# Nanobody design against an Actinomycetes cupin domain

The target was a cupin domain from Actinomycetes, possibly one part of a larger protein.

Target sequence: MVSFLGRRSVGAVVVPPAEALDYRPAEWAGALVVVEHGTLEVECANGVGARFEAGAVLTFANVRPRRLLNPGAVPLVLSMVRPTPHRR

Starting nanobody: QVQLVESGGALVQPGGSLRLSCAASGFTFSSYAMRWYRQAPGKEREWVAGMNDNSDKASYEDSVKGRFTISRDDARNTVYLQMNSLKPEDTAVYYCNVFVDRSYWGQGTQVTVSS

Predicted complex (target, then binder):
């Protein structure tokens, strides 16, 4: 449901078990990301990584991820809240 | 400490097969997802295949599906990549990867597919 209090959109992404998803800044930068189910691993270019469990809330605003990965046996479900695009 | 050692890379002809091995130590092997990556000259390292932390699910990058198989032997702390129907575009250094408290990588093993 899109909130009319502040121009925002809400989406969801599912990453099947063991799968990797390439990070695309156009999709994820500026989004608030919630781990709804499963475990998220974030891979960064310099080999540094981080792991987030269900309930975590994060943003990629100041990091350079390369991939988002599901190390677990259940689907990884991520919710995204983004500002709705408006004039430049 | 966490160590990963890849082996089995070789020069092969197109259509050939190879089996890569990655010997792991320094962590509880059976509790962690294991992954294969590759890096071709002049390219970024890319994910190839992964096996989840419960060893019951495997996933593959689209260009290798049906040709590559990831497997693991928990008794030997080893993960494998069986590569069939090899193509010149599979030429790369292949790396084994695990995330324990951070990401760990092996030294890589060179696979060259050339006529």
């Amino acid at each position: 449901m899109v909130s009319f209090l502040g121009r925002r959109s809400v989406g969801a992404v599912v990453v099947p078990p063991a799968e990797a998803l390439d990070y695309r800044p156009a999709e994820w930068a500026g989004a608030l990301v919630v781990v709804e189910h499963g475990t998220l691993e974030v891979e960064c270019a310099n080999g540094v990584g981080a792991r987030f469990e269900a309930g975590a809330v994060l943003t990629f605003a100041n990091v350079r991820p390369r991939r988002l990965l599901n190390p677990g046996a259940v689907p990884l479900v991520l919710s995204m809240v983004r500002p709705t695009p408006h004039r430049r | 400490q966490v160590q990963l050692v890849e082996s089995g890379g070789a020069l092969v002809q197109p259509g050939g097969s190879l089996r890569l091995s990655c010997a792991a130590s320094g962590f509880t092997f059976s509790s962690y997802a294991m992954r294969w990556y590759r890096q071709a000259p002049g390219k970024e390292r890319e994910w190839v295949a992964g096996m989840n932390d419960n060893s019951d699910k495997a996933s593959y990058e689209d260009s290798v599906k049906g040709r590559f198989t990831i497997s693991r032997d928990d008794a030997r702390n080893t993960v494998y990549l069986q590569m069939n129907s090899l193509k010149p575009e599979d030429t790369a250094v292949y790396y084994c990867n695990v995330f324990v408290d951070r990401s760990y990588w092996g030294q890589g093993t060179q696979v060259t597919v050339s006529s």

The site covered target strand residues A18–A20, E41–E43, G47–R51, R66, R67, L69 and N70, plus loop residues P17 and P71–A73. Numbering is sequential along each chain, with no antibody scheme applied. All structures and binding outcomes here were computed rather than measured.

## 1. Positions 50 and 53

Against the target, G to L at position 50 and D to E at position 53, both in CDR2, made for a better predicted binder. L50 packed on target A18, which glycine had hardly reached. E53 kept the salt bridge to target R51 and the backbone hydrogen bond to P71, and added packing on P71 and G72. Both larger side chains may have filled spare room, though the pose also shifted. This became the working design.

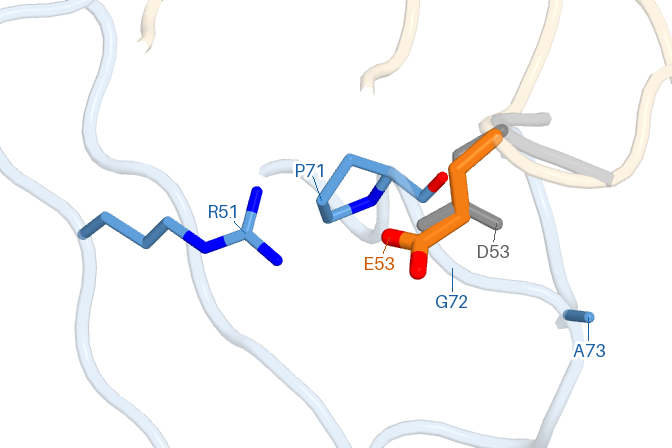
D to E at position 53, with the old side chain gray, the new one orange, and target R51, P71, G72 and A73 blue. These views use one predicted model apiece and draw its polar contacts as dashes; the text counts only contacts that most of the models share.

## 2. Positions 53 and 103

Predicted binding went down with E to A at position 53 and S to Q at position 103, in CDR3. A53 only grazed target P71, losing the backbone hydrogen bond and the R51 salt bridge. Q103 bonded to the backbone of target G47 and G49 instead of V48. Binder R35 now lay near target R51, so repulsion may have contributed. Neither swap was kept.

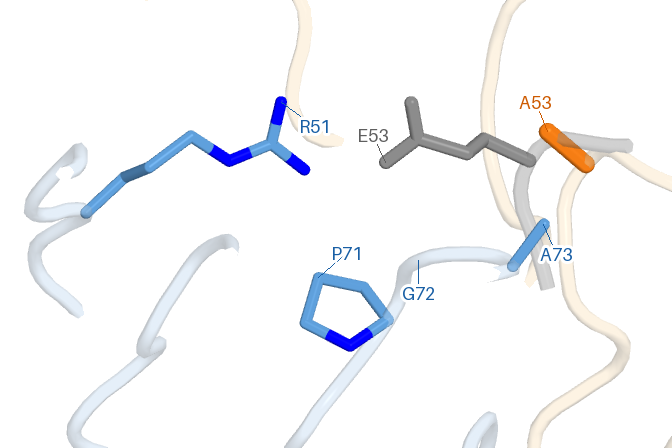
E to A at position 53, beside target R51, P71, G72 and A73.

## 3. Positions 52 and 59

With N to R at position 52 and S to A at position 59, modelled binding came out far weaker than for the working design, and no reliable pose emerged. These CDR2 residues had hydrogen-bonded to the target backbone, N52 at G72 and S59 at A18. Alanine lacks the hydroxyl and arginine may have been too long, so either could explain the loss. Both were dropped.

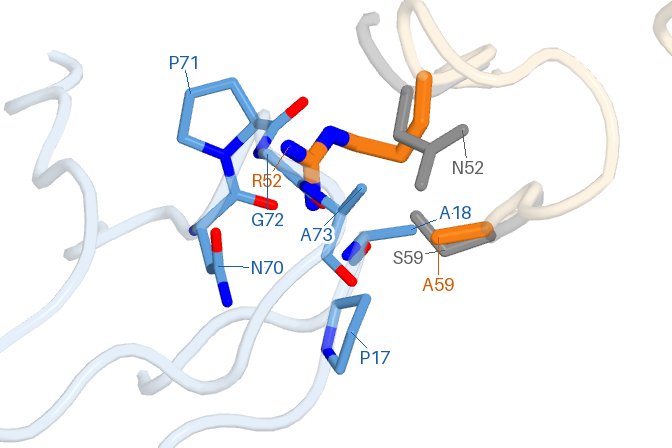
N to R at position 52 and S to A at position 59, overlaid on the earlier pose near target P17, A18 and N70–A73.

## 4. Positions 59 and 103

S to N at position 59 and S to N at position 103 were probably a neutral change for predicted binding. N59 still bonded to the backbone of target A18, and N103 to that of V48, with added packing there. A small amide apparently could replace either hydroxyl. The working design stayed as it was.

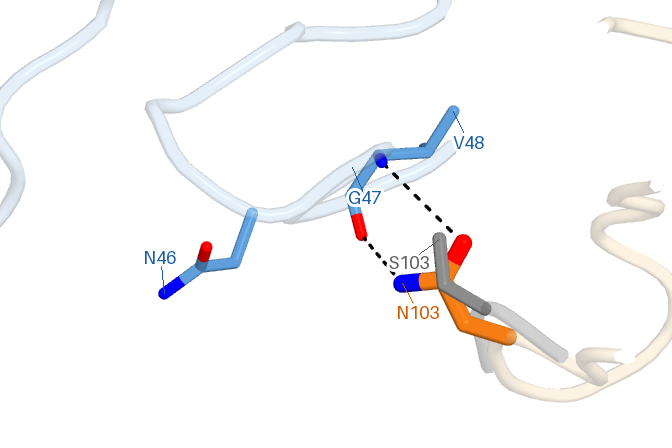
S to N at position 103, beside target N46, G47 and V48.

## 5. Positions 32 and 99

The variant with Y to V at position 32 and F to Y at position 99 was predicted to bind far less tightly than the working design. In CDR1, Y32 had only brushed target R51, and V32 held no stable contact. In CDR3, F99 had lain across target V48 through R51, whereas Y99 reached only R51. Binder E53 also lost its salt bridge. The added hydroxyl may have suited this flat patch poorly. Both swaps were discarded.

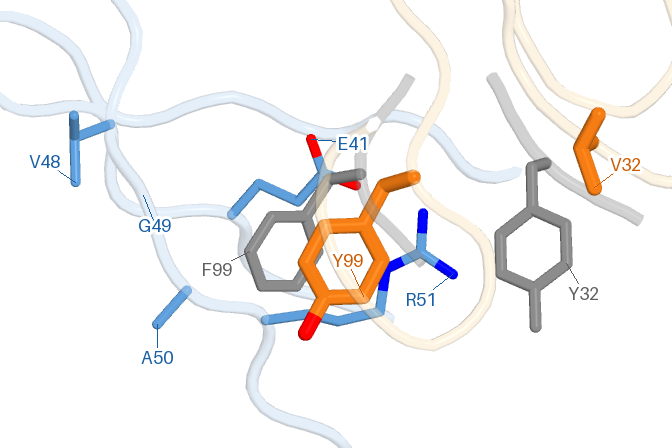
F to Y at position 99 and Y to V at position 32, with target E41 and V48–R51.

## 6. Positions 35 and 58

R to K at position 35, in CDR1, and A to S at position 58, in CDR2, made for a better predicted binder. K35 kept the salt bridge to target E41 and packed on L69 instead of V48. Position 58 scarcely met target A18 in either form. Binder R45 gained a backbone hydrogen bond to target R66, and binder S59 packed on target E19. A subtle reseating may have helped, and both swaps entered the working design.

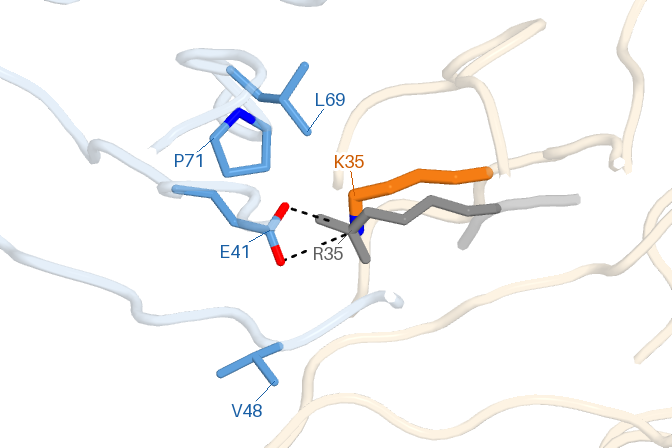
R to K at position 35, beside target E41, V48, L69 and P71.

## 7. Positions 50 and 53

Predicted binding fell sharply with L to G at position 50 and E to A at position 53. The model could not place this variant confidently. L50 had packed on target A18 and L69, while E53 had engaged R51, P71 and G72. Trimming both probably removed too much of CDR2's contact surface, and the variant was set aside.

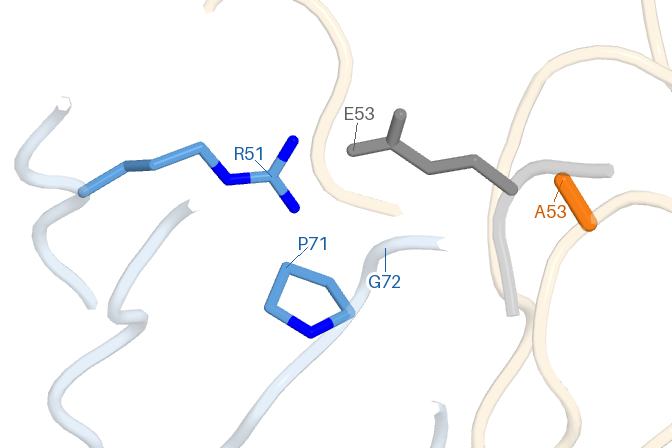
E to A at position 53, with target R51, P71 and G72.

## 8. Positions 50 and 53

With L to Y at position 50 and E to F at position 53, computed binding came out far weaker, with no dependable pose. The rings may have been too bulky for the spaces by target A18 and P71, and phenylalanine offered no charge to pair with R51. The working design kept L50 and E53.

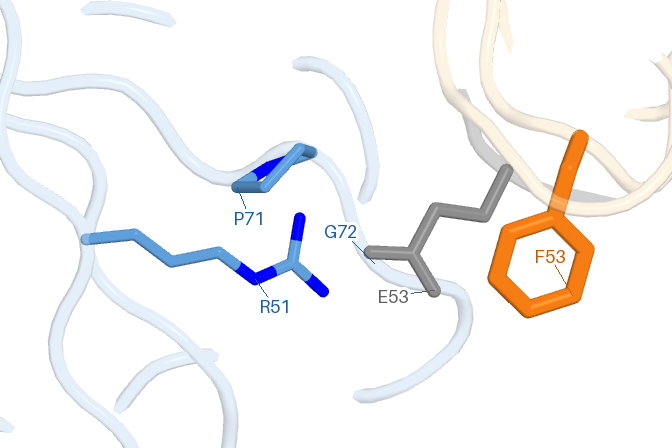
E to F at position 53, overlaid on the earlier pose near target R51, P71 and G72.

## 9. Positions 33 and 54

A to F at position 33, in CDR1, and N to V at position 54, in CDR2, gave what was probably a much worse binder in the model. Its placement was uncertain. A33 had rested on target P71 and N54 on A73. A ring replacing a methyl group could have crowded that loop, though the branched valine might also have disturbed CDR2. Neither was retained.

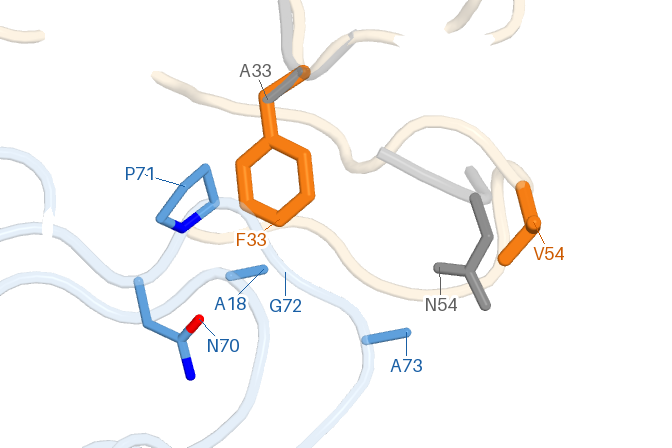
A to F at position 33 and N to V at position 54, overlaid on the earlier pose near target A18 and N70–A73.

## 10. Positions 50 and 59

The variant with L to H at position 50 and S to Q at position 59 was expected to bind far less tightly. H50 still packed on target A18 and L69 and gained a hydrogen bond to the A18 backbone. Q59 lost its own bond to that backbone, keeping only packing on E19. Binder R45, E53 and K57 also gave up contacts with target R66, P71 and P17, respectively. The new bond apparently did not compensate, and both swaps were dropped.

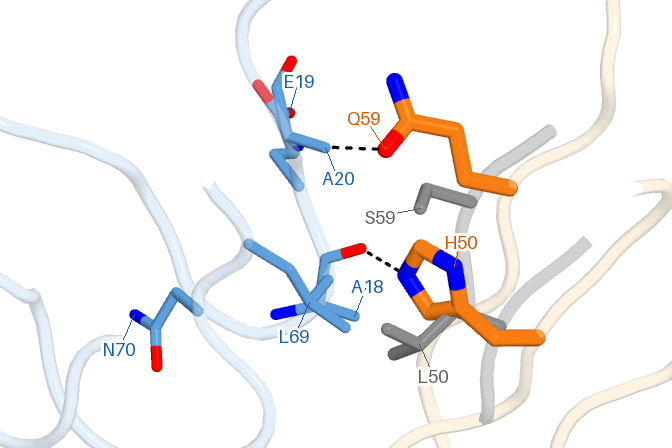
L to H at position 50 and S to Q at position 59, beside target A18–A20, L69 and N70.

## 11. Positions 35 and 99

Against the target, K to R at position 35 and F to Y at position 99 made for a much worse predicted binder. R35 kept the salt bridge to target E41 but lost L69. Y99 packed on target V48, A50 and R51, leaving E41 and G49. As in trial 5, the ring came off G49, suggesting that the hydroxyl displaced it. The working design was unchanged.

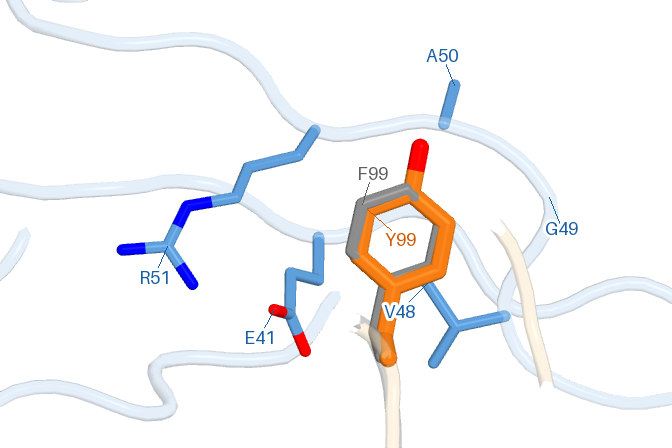
F to Y at position 99, beside target E41 and V48–R51.

## 12. Positions 50 and 52

Modelled binding dropped steeply with L to G at position 50 and N to L at position 52, and no convincing pose remained. Glycine could not supply the packing on target A18 and L69. Leucine, though close to asparagine in size, had no polar group to offer the backbone of target G72. Either loss could have mattered, and neither swap was carried forward.

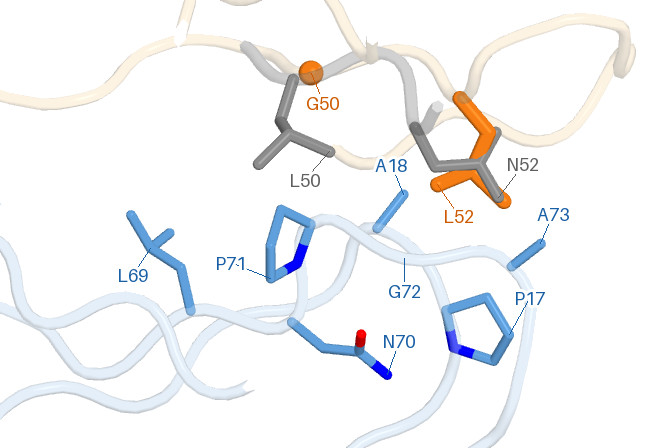
N to L at position 52 and L to G at position 50, with target P17, A18 and L69–A73.

## 13. Positions 35 and 54

With K to F at position 35 and N to K at position 54, predicted binding came out far weaker. The nanobody took a different pose, with F35 on target V14, P75 and V77. K54 had no lasting contact, where N54 had packed on target A73. Losing the salt bridge to target E41 may have freed the binder from its original position. Both swaps were discarded.

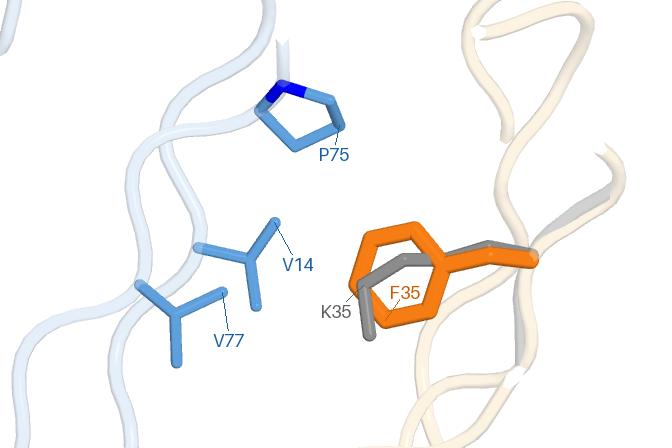
K to F at position 35, with the earlier binder overlaid on the variant's pose near target V14, P75 and V77.

## 14. Positions 33 and 99

A to D at position 33 and F to L at position 99 probably made a much worse binder, and the prediction yielded no trustworthy pose. Aspartate brought a charge where A33 had met the nonpolar ring of target P71. Leucine lacked the flat face that F99 had laid over target G49, A50 and R51. Either was a plausible cause, and neither was kept.

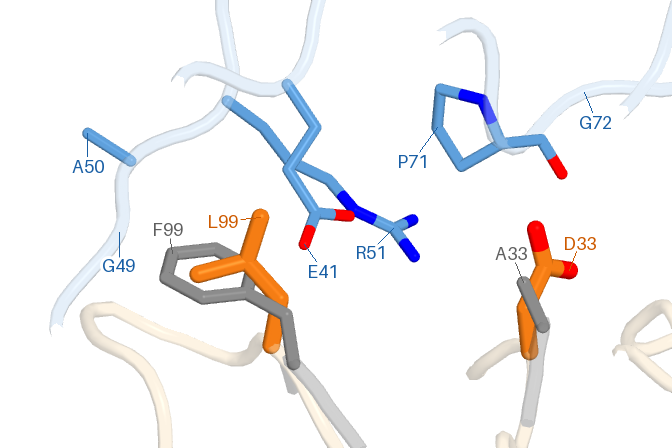
F to L at position 99 and A to D at position 33, with target E41, G49–R51, P71 and G72.

## 15. Positions 35 and 58

The variant with K to R at position 35 and S to T at position 58 was predicted to bind about as tightly as the working design, which stayed in place. R35 held the salt bridge to target E41 without packing on L69, and T58 remained at the fringe of target A18. Arginine's tolerance here pointed to Y99 as the likelier problem in trial 11.

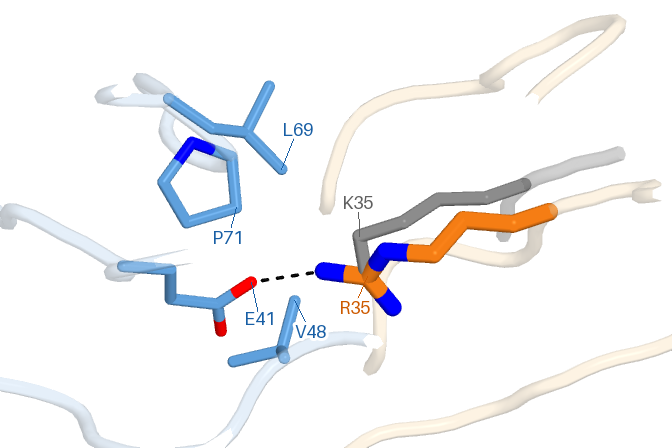
K to R at position 35, beside target E41, V48, L69 and P71.

## 16. Positions 58 and 103

Predicted binding went up with S to W at position 58 and S to Y at position 103. W58, despite its size, hardly touched target A18. S103 had by now only skimmed target G47 and G49, whereas Y103 hydrogen-bonded to E41 and packed on E41, E43, V48 and G49. These contacts suggested that tyrosine drove the gain, although it was not tested alone. Binder E53 lost its salt bridge to target R51 and its packing on P71. Both swaps joined the working design.

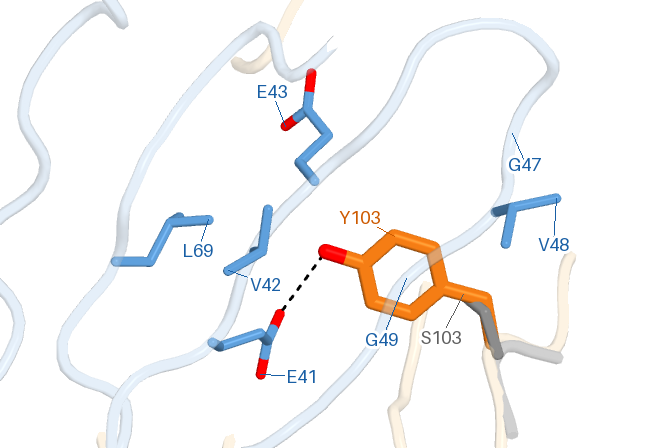
S to Y at position 103, beside target E41–E43, G47–G49 and L69.

## 17. Positions 57 and 103

With K to L at position 57, in CDR2, and Y to T at position 103, computed binding came out far weaker, without a credible pose. K57 had packed on target P17. Threonine kept a hydroxyl but was probably too short to reach target E41 or cover the neighbouring strands. The leucine may also have contributed, and both swaps were dropped.

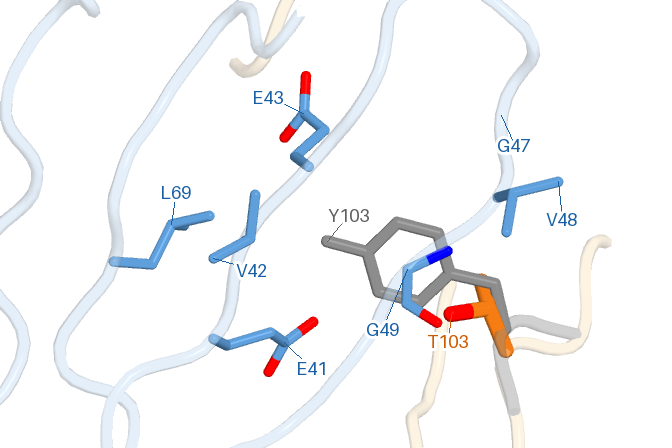
Y to T at position 103, with target E41–E43, G47–G49 and L69.

## The final design and the target's preferences

The best design came from trial 16. It differed from the start at K35, L50, E53, W58 and Y103, and was predicted to bind far better, with a confidently modelled interface.

Final sequence: QVQLVESGGALVQPGGSLRLSCAASGFTFSSYAMKWYRQAPGKEREWVALMNENSDKWSYEDSVKGRFTISRDDARNTVYLQMNSLKPEDTAVYYCNVFVDRYYWGQGTQVTVSS

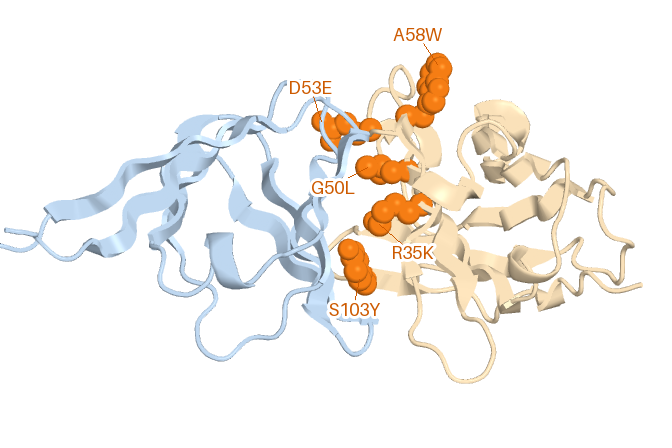
The final complex, with the target pale blue, the binder pale orange, and side chains that differ from the start as orange spheres.

Every trial paired two swaps, so single-position preferences remain inferences. At target E41, the predictions favored a positive charge from binder position 35, either K or R, alongside Y103 with its ring and hydroxyl. Over target G49–R51, they favored the plain aromatic ring of F99.

Along target A18 and the P71 loop, they favored a small A33, a medium hydrophobic L50, and short hydrogen-bond donors, N at position 52 and S or N at 59. E53 suited the loop, though its salt bridge appeared dispensable. Position 58 tolerated varied sizes.

The binder's framework also carried the interface: Y37 met target E43, residues 44–47 engaged target R66 and R67, and W105 met target G47. These positions were never varied.

The predictions argued against bulk or charge at binder position 33, losing the charge at 35, glycine or rings at 50, arginine or leucine at 52, alanine or phenylalanine at 53, and tyrosine or leucine at 99. They also favored leaving N54 and K57 in place and keeping the long reach of Y103.